Designing a minibinder, one step at a time

The target is a dinitrogenase iron-molybdenum cofactor biosynthesis domain-containing protein from Oceanospirillales, possibly a single domain of it.

Target sequence: MKIAVASRDGISVAGRISKCKSWIVFQSGAAGSGLVDQQQIKLVEMIVLPREQVLQYYQDDMPHPLAECDAVIGASADENLVNMIALRGINAVLTAETDPVKAVAGYLSQ

Starting binder sequence: SNFYSSDYSLEEIIYLVLRKYGRKFLKDRKGDKEEVAKEAFKELKKIVKENGSKYSLKDINYEEFRKKAIEMFSMIEYNLDQ

Predicted complex (target, then binder):
């Protein structure tokens, strides 16, 4: 499971994810491994999206760096974005958590 | 320091070290990414050694760590320039 967290500084969760260029990508362990080994949250990469590929411009007919993610996490997003990327199989999750890895852990524990 | 206590997985420790040195890189605004990555890896090795009952040096790799560090510092640098 791949989960991207919007973050400009690697430290805090960013809002307004439709326009956010900067993302931290995490991977949780094999499916269902969250039973015992929630500590299997691995930092995969940090991405700065090209301006034309921020989520508000997401199109199915083009490759997208976040297309593999099962979820994207941020502090805020508009409803149109959430609905649009849900059609593409990407769950948009809003969080009050400010720590990126804690936000991922919270999502996985739901 | 023992701030990186035994409650964290190795992957979480790696993230926390990268985050610490990302803050340092952000604060300095002119750090050499390669040199900061080397400093960060030295701290990671120290933490792994100090917690040798839980972690092993064989489970960390400088080239893999350096790649993630450069990615994080480049993202930080980009956002400073905006």
């Amino acid at each position: 499971m791949k989960i991207a967290v919007a973050s400009r500084d690697g430290i805090s969760v960013a809002g307004r994810i439709s326009k956010c260029k900067s993302w931290i990508v995490f991977q949780s362990g094999a499916a269902g491994s969250g039973l015992v080994d929630q500590q299997q949250i691995k930092l995969v990469e940090m991405i700065v999206l090209p301006r034309e590929q921020v989520l508000q411009y997401y199109q199915d007919d083009m490759p997208h760096p976040l297309a593999e993610c099962d979820a994207v996490i941020g502090a805020s997003a508009d409803e149109n974005l959430v609905n649009m990327i849900a059609l593409r199989g990407i769950n948009a999750v809003l969080t009050a958590e400010t720590d990126p890895v804690k936000a991922v852990a919270g999502y996985l524990s739901q | 320091s023992n701030f990186y206590s035994s409650d964290y997985s190795l992957e979480e420790i790696i993230y926390l070290v990268l985050r610490k040195y990302g803050r340092k890189f952000l604060k300095d605004r002119k750090g050499d990414k390669e040199e900061v990555a080397k400093e960060a890896f030295k701290e990671l090795k120290k933490i792994v050694k100090e917690n040798g009952s839980k972690y092993s040096l064989k489970d960390i790799n400088y080239e893999e760590f350096r790649k993630k560090a450069i990615e994080m510092f480049s993202m930080i640098e980009y956002n400073l320039d905006q």

Every structure and every effect on binding described here is a computed prediction, not a measurement.

Problem: The starting design is the baseline. What does M72Y, in the binder's helix 3, do?

Solution: Predicted affinity decreases. M72 lies against target M46, but with tyrosine the model cannot place the binder reliably. A rigid ring may fit poorly where a flexible methionine sat.

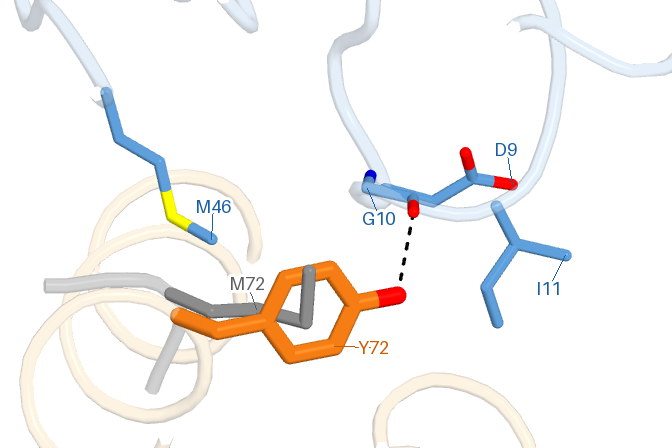
M72Y near target D9, G10, I11 and M46, with the old side chain gray, the new one orange and target residues blue. Only one of the repeated predictions is pictured each time, with dashes for its possible hydrogen bonds; the text goes by what most predictions agree on, which may be fewer bonds.

Problem: What about Y78G/N79Q, further along helix 3?

Solution: The pair is predicted to weaken binding. Y78 hydrogen-bonds to target K21 and touches V48, while N79 hydrogen-bonds to target S22 and the R8 backbone. Glycine removes a side chain and glutamine moves an amide outward; either could explain why the binding mode becomes uncertain.

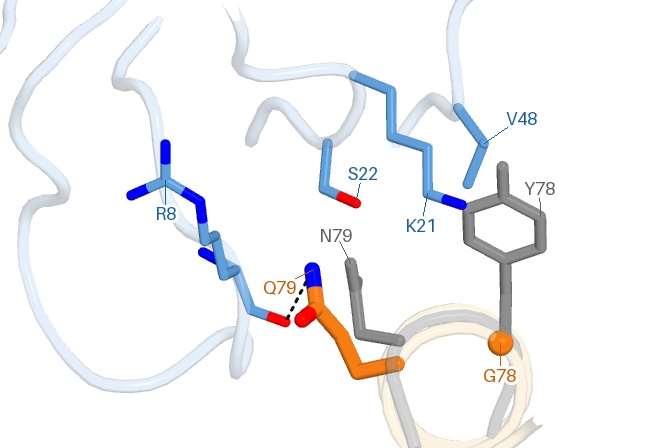
Y78G/N79Q with target R8, K21, S22 and V48.

Problem: How does Y15G/K68N, spanning helices 1 and 3, fare?

Solution: This variant is less likely to bind, by the model, and has no dependable placement. Glycine cannot reproduce Y15's hydrogen bond to the target G10 backbone or its contacts with target F26 and V101. K68's contact with target L43 may suffer too.

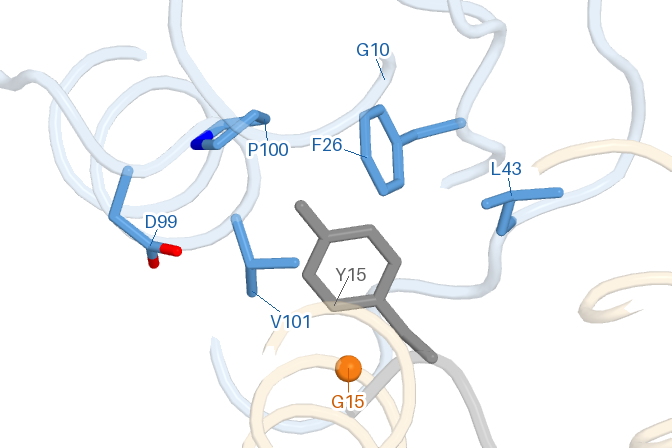
Y15G among target G10, F26, L43 and V101.

Problem: What follows from E11D/R23F in helix 1?

Solution: It is expected to reduce affinity. E11 rests against target K42, and R23 against target I11. Aspartate keeps the charge with less reach, and phenylalanine replaces a flexible cation with a ring. The complex is too uncertain to show which matters.

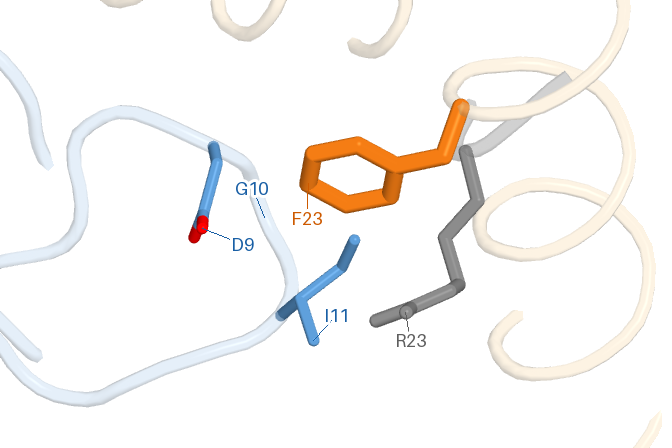
R23F, overlaid on the baseline pose, by target D9, G10 and I11.

Problem: And E11K by itself?

Solution: Predicted affinity falls, and no clear binding mode remains. The substitution puts a positive charge where glutamate met target K42, so repulsion is a plausible cause.

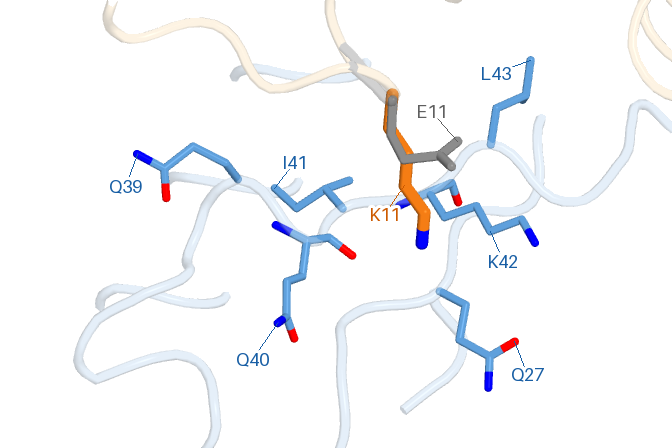
E11K, overlaid on the baseline pose, near target I41, K42 and L43.

Problem: What does R23N/K68E do across helices 1 and 3?

Solution: The model makes binding less likely and cannot settle on a placement. Glutamate should relieve the like-charge pairing of binder K68 with target K42, but K68 also hydrogen-bonds to the target L43 backbone. Asparagine, meanwhile, offers target I11 less surface than R23 did.

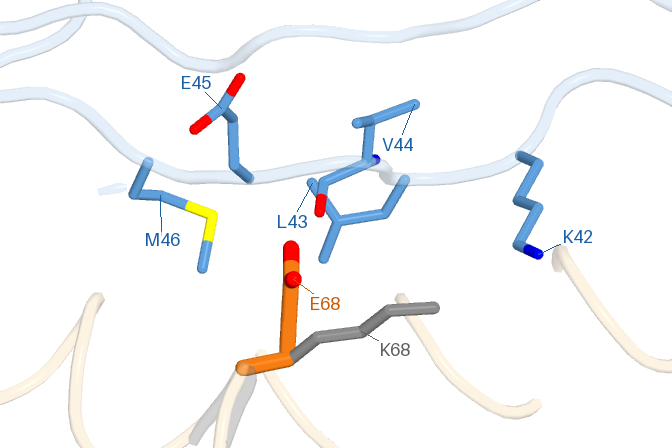
K68E, overlaid on the baseline pose, beside target K42 through M46.

Problem: How does M72H compare with the baseline?

Solution: It is predicted to weaken binding. As with tyrosine, the binder's position becomes uncertain, suggesting that a polar ring is a poor substitute for methionine against target M46.

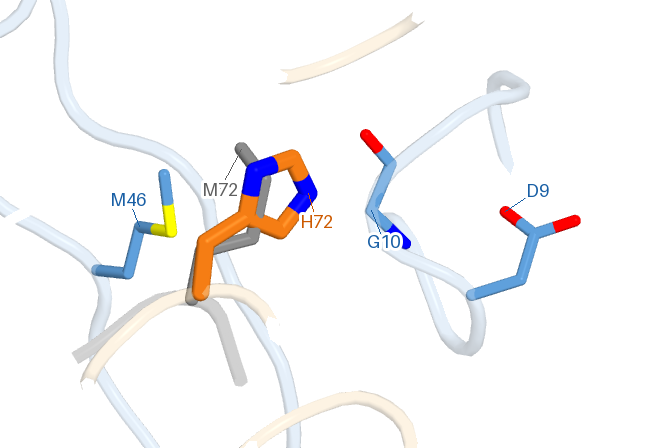
M72H with target D9, G10 and M46.

Problem: What happens with L16Y/K68L, in helices 1 and 3?

Solution: Predicted affinity increases greatly, and this becomes the baseline. L68 gives up lysine's backbone hydrogen bond but touches target L43 and V44, with no positive charge beside target K42. Binder M72 gains contact with target G10, while binder E71 stops lying against M46. A nonpolar residue at 68 plausibly suits this strand, since position 16 makes no consistent target contact before or after, but neither substitution is tested alone.

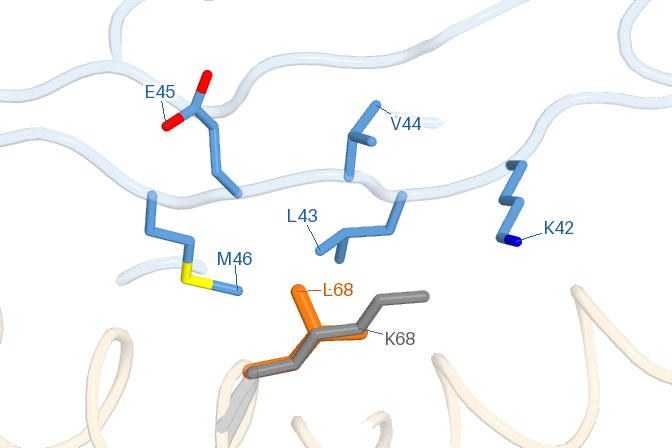
K68L beside target K42, L43, V44, E45 and M46.

Problem: What does Y15H/M72L do to this baseline?

Solution: The pair is expected to reduce affinity. H15 keeps target L43 and V101, adding P100 and a hydrogen bond to the G10 backbone. L72 still touches target G10 and M46. Binder E11 gains a hydrogen bond to the target L43 backbone, and binder I76 loses target D9. These contacts do not readily explain the decline.

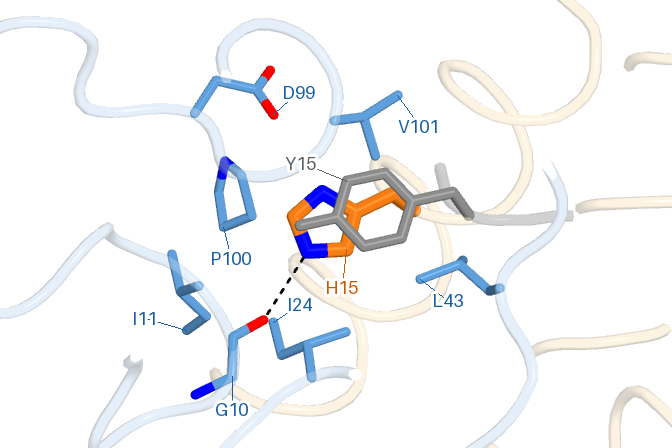
Y15H among target G10, L43, P100 and V101.

Problem: What about E11K/Y15K in helix 1?

Solution: Predicted affinity drops sharply, leaving no trustworthy placement. One lysine faces target K42, a substitution already unfavorable alone. The other brings charge to nonpolar target L43 and V101, which probably adds to the cost.

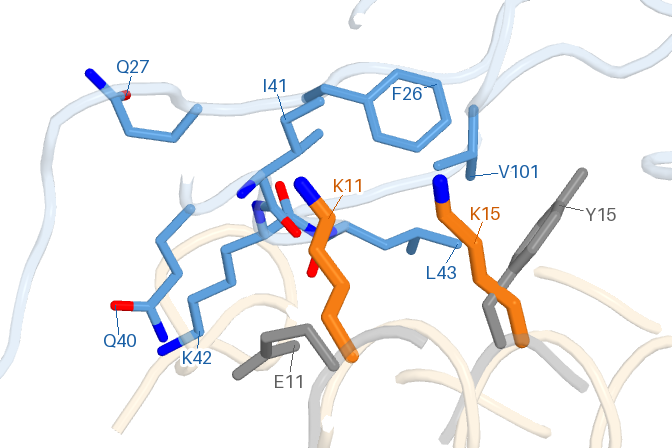
E11K/Y15K, overlaid on the baseline pose, near target K42, L43 and V101.

Problem: How does Y15H/M75V, in helices 1 and 3, fare?

Solution: Binding is far less likely, by the model. H15 retains target L43 and V101, but V75 only grazes target S22, M46 and V48, against which methionine nestled. Valine's short reach is a likely cause, though histidine may contribute.

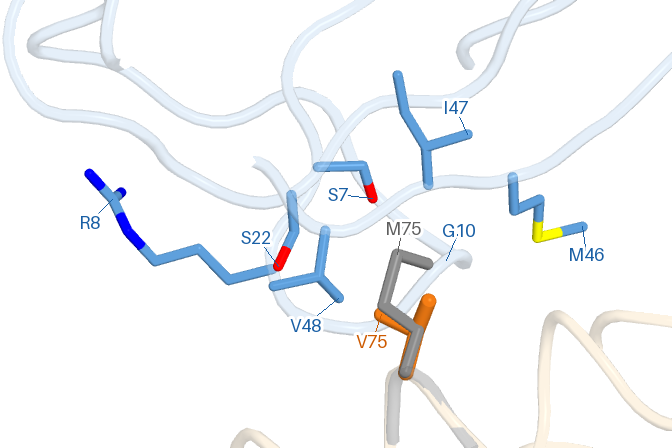
M75V with target S22, M46, I47 and V48.

Problem: What does E12L do in helix 1?

Solution: It is predicted to strengthen binding and is carried forward. Glutamate had no lasting target contact, whereas leucine reaches target V101. This probably extends the nonpolar patch that binder Y15 already covers.

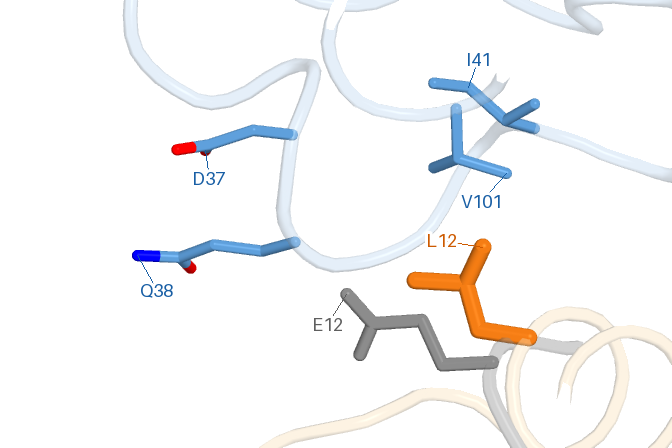
E12L near target D37, Q38, I41 and V101.

Problem: What follows from K67V/M75S in helix 3?

Solution: Predicted affinity decreases steeply. S75 hydrogen-bonds to target S22 but abandons M46 and V48. Position 67 loses a faint contact with target V44, and binder E71 loses target E45. The likeliest reading is that a hydrogen bond cannot replace methionine's nonpolar surface, although the substitutions are not separated.

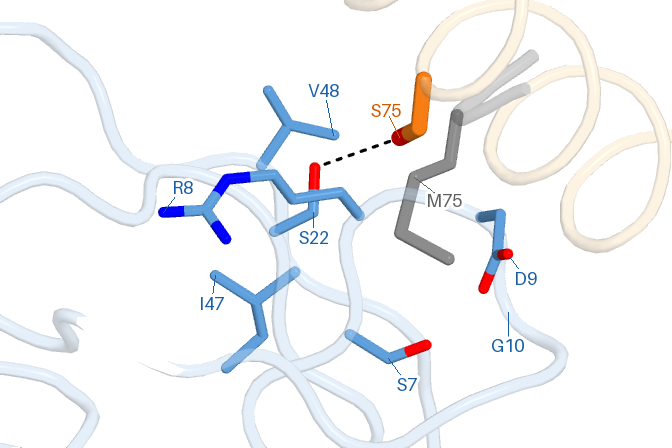
M75S with target S22, I47 and V48.

Problem: What about D7G/E71K, in the N-terminal loop and helix 3?

Solution: The pair is expected to enhance affinity and joins the baseline. K71 keeps the hydrogen bond to the target M46 backbone and now leans on M46 instead of E45. Position 7 still just brushes target Q39, but binder Y8 gains contact with Q39, and binder S9 forms hydrogen bonds with the Q39 and I41 backbones. In exchange, binder L68 loses target L43, and binder Y78 loses its V48 contact and K21 hydrogen bond. Glycine may let the loop settle, and lysine removes a negative charge near target E45; either could drive the gain.

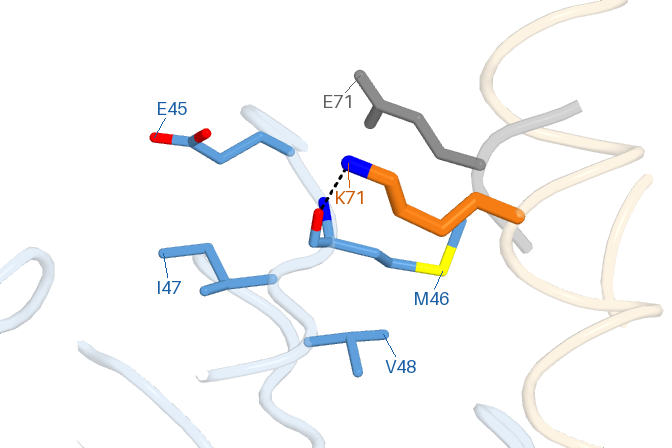
E71K beside target E45, M46, I47 and V48.

Problem: What does I76E do in helix 3?

Solution: Predicted affinity decreases. Isoleucine lay against target D9; glutamate loses that contact and shows only a backbone hydrogen bond with target R8. Binder M75 shifts from target V48 to D9, while binder Y78 regains V48 and N79 bonds to the R8 backbone. A negative charge near D9 may outweigh these gains.

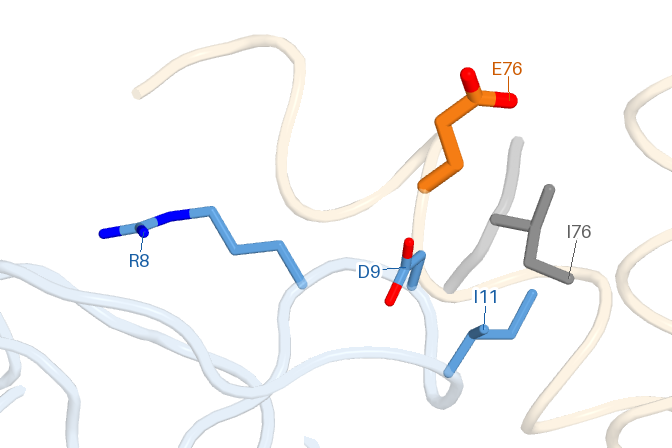
I76E with target R8, D9 and I11.

Problem: How does S6N/I76Y, in the N-terminal loop and helix 3, compare?

Solution: It is predicted to weaken binding substantially. N6 preserves the backbone hydrogen bond to target Q39, but Y76 only skims target R8 and D9. Binder N79 bonds to the R8 backbone, yet binder Y15, Y16 and L68 lose their links to target I24, Q38 and M46, respectively. The bulky ring may unseat the binder, though N6 could share responsibility.

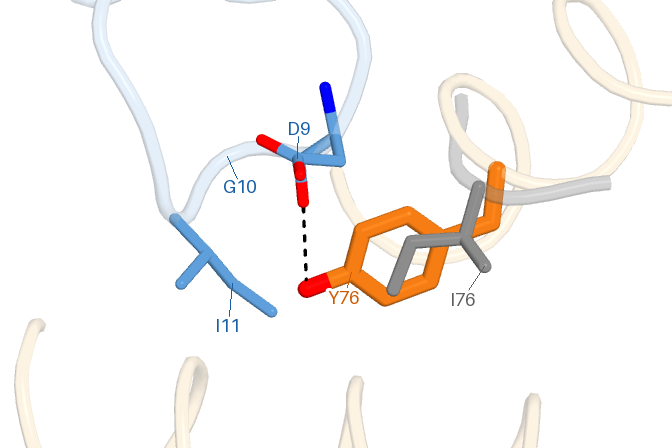
I76Y near target D9, G10 and I11.

Problem: What happens with M75I alone?

Solution: The design is much less likely to bind, by the model. Isoleucine keeps target S22 and V48 but misses M46. Binder Y15 loses target I24, while binder S9 gains K42 and N79 bonds to the R8 backbone. Taken with valine and serine, this suggests that position 75 needs methionine's long, unbranched shape, beyond being nonpolar.

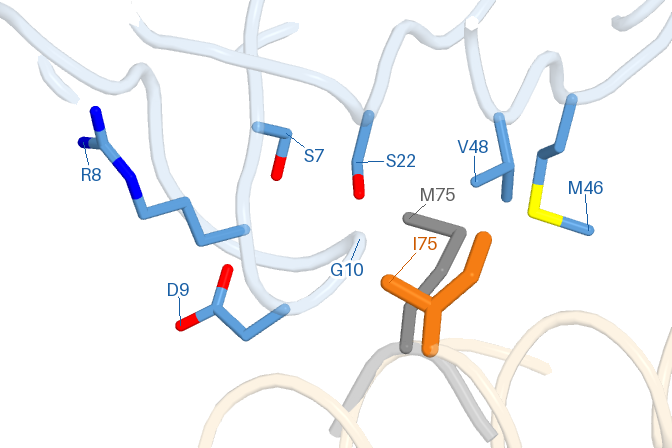
M75I with target S22, M46 and V48.

Problem: And M72S in helix 3?

Solution: A large loss of affinity is expected, and the binding mode is unresolved. Small, polar serine probably cannot span target G10 and M46 as methionine does.

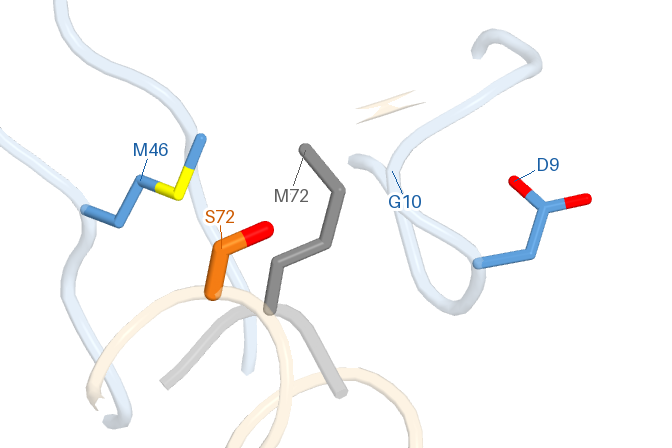
M72S with target D9, G10 and M46.

Problem: What does L18Q/R23Y do in helix 1?

Solution: Predicted affinity falls markedly, with no reliable placement. L18 only lightly touches target L43 and M46, so glutamine might instead disturb the binder's own core. Tyrosine might fit target I11 less well than arginine. Their effects cannot be told apart.

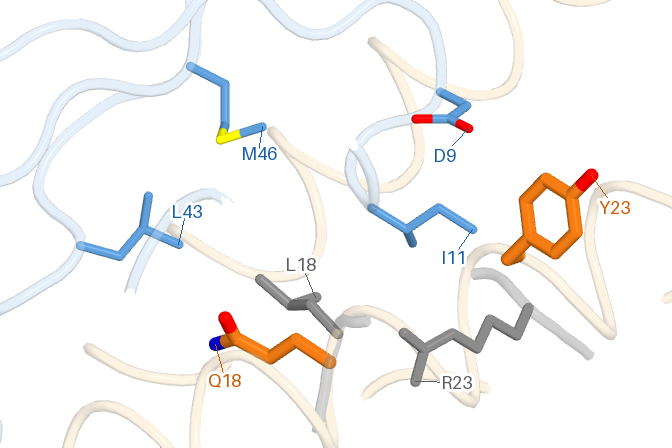
L18Q/R23Y, overlaid on the baseline pose, near target D9, I11, L43 and M46.

The best design carries D7G/E12L/L16Y/K68L/E71K. Its predicted affinity is far higher than the starting design's, and its interface is modelled with confidence.

Final binder sequence: SNFYSSGYSLELIIYYVLRKYGRKFLKDRKGDKEEVAKEAFKELKKIVKENGSKYSLKDINYEEFRKLAIKMFSMIEYNLDQ

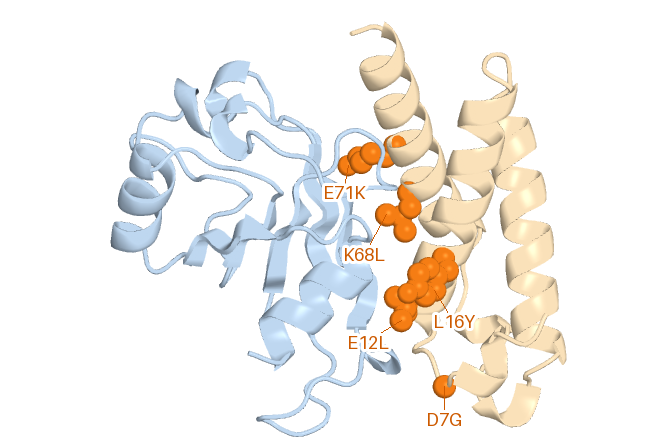
The final complex, with the target pale blue, the binder pale orange and side chains that differ from the start as orange spheres.

The predictions favor nonpolar coverage of two target patches. Around target M46, binder L68, M72 and M75 provide it, with M72 also reaching G10 and M75 reaching S22 and V48. Both methionines look hard to replace: rings or serine at 72, and isoleucine at 75, lower predicted affinity on their own. Around target V101, the predictions favor leucine at binder position 12 and tyrosine at 15, which also covers target I24, F26 and L43 and hydrogen-bonds to the G10 backbone. Binder Y16 ends up touching V101 and hydrogen-bonding to Q38.

At the edges, the favored binder keeps E11 by target K42, I76 against target D9, and R19 and R23 over target I11, with R19 forming a salt bridge to target D99. It places K71 at the target M46 backbone and a glycine-containing loop along target Q39 and I41. Support for positions 7, 15, 16, 23, 68 and 71 comes only from paired substitutions, and R19 is never varied. The predictions argue against positive charge facing target K42, negative charge facing target D9, and shortening the methionines that meet target M46.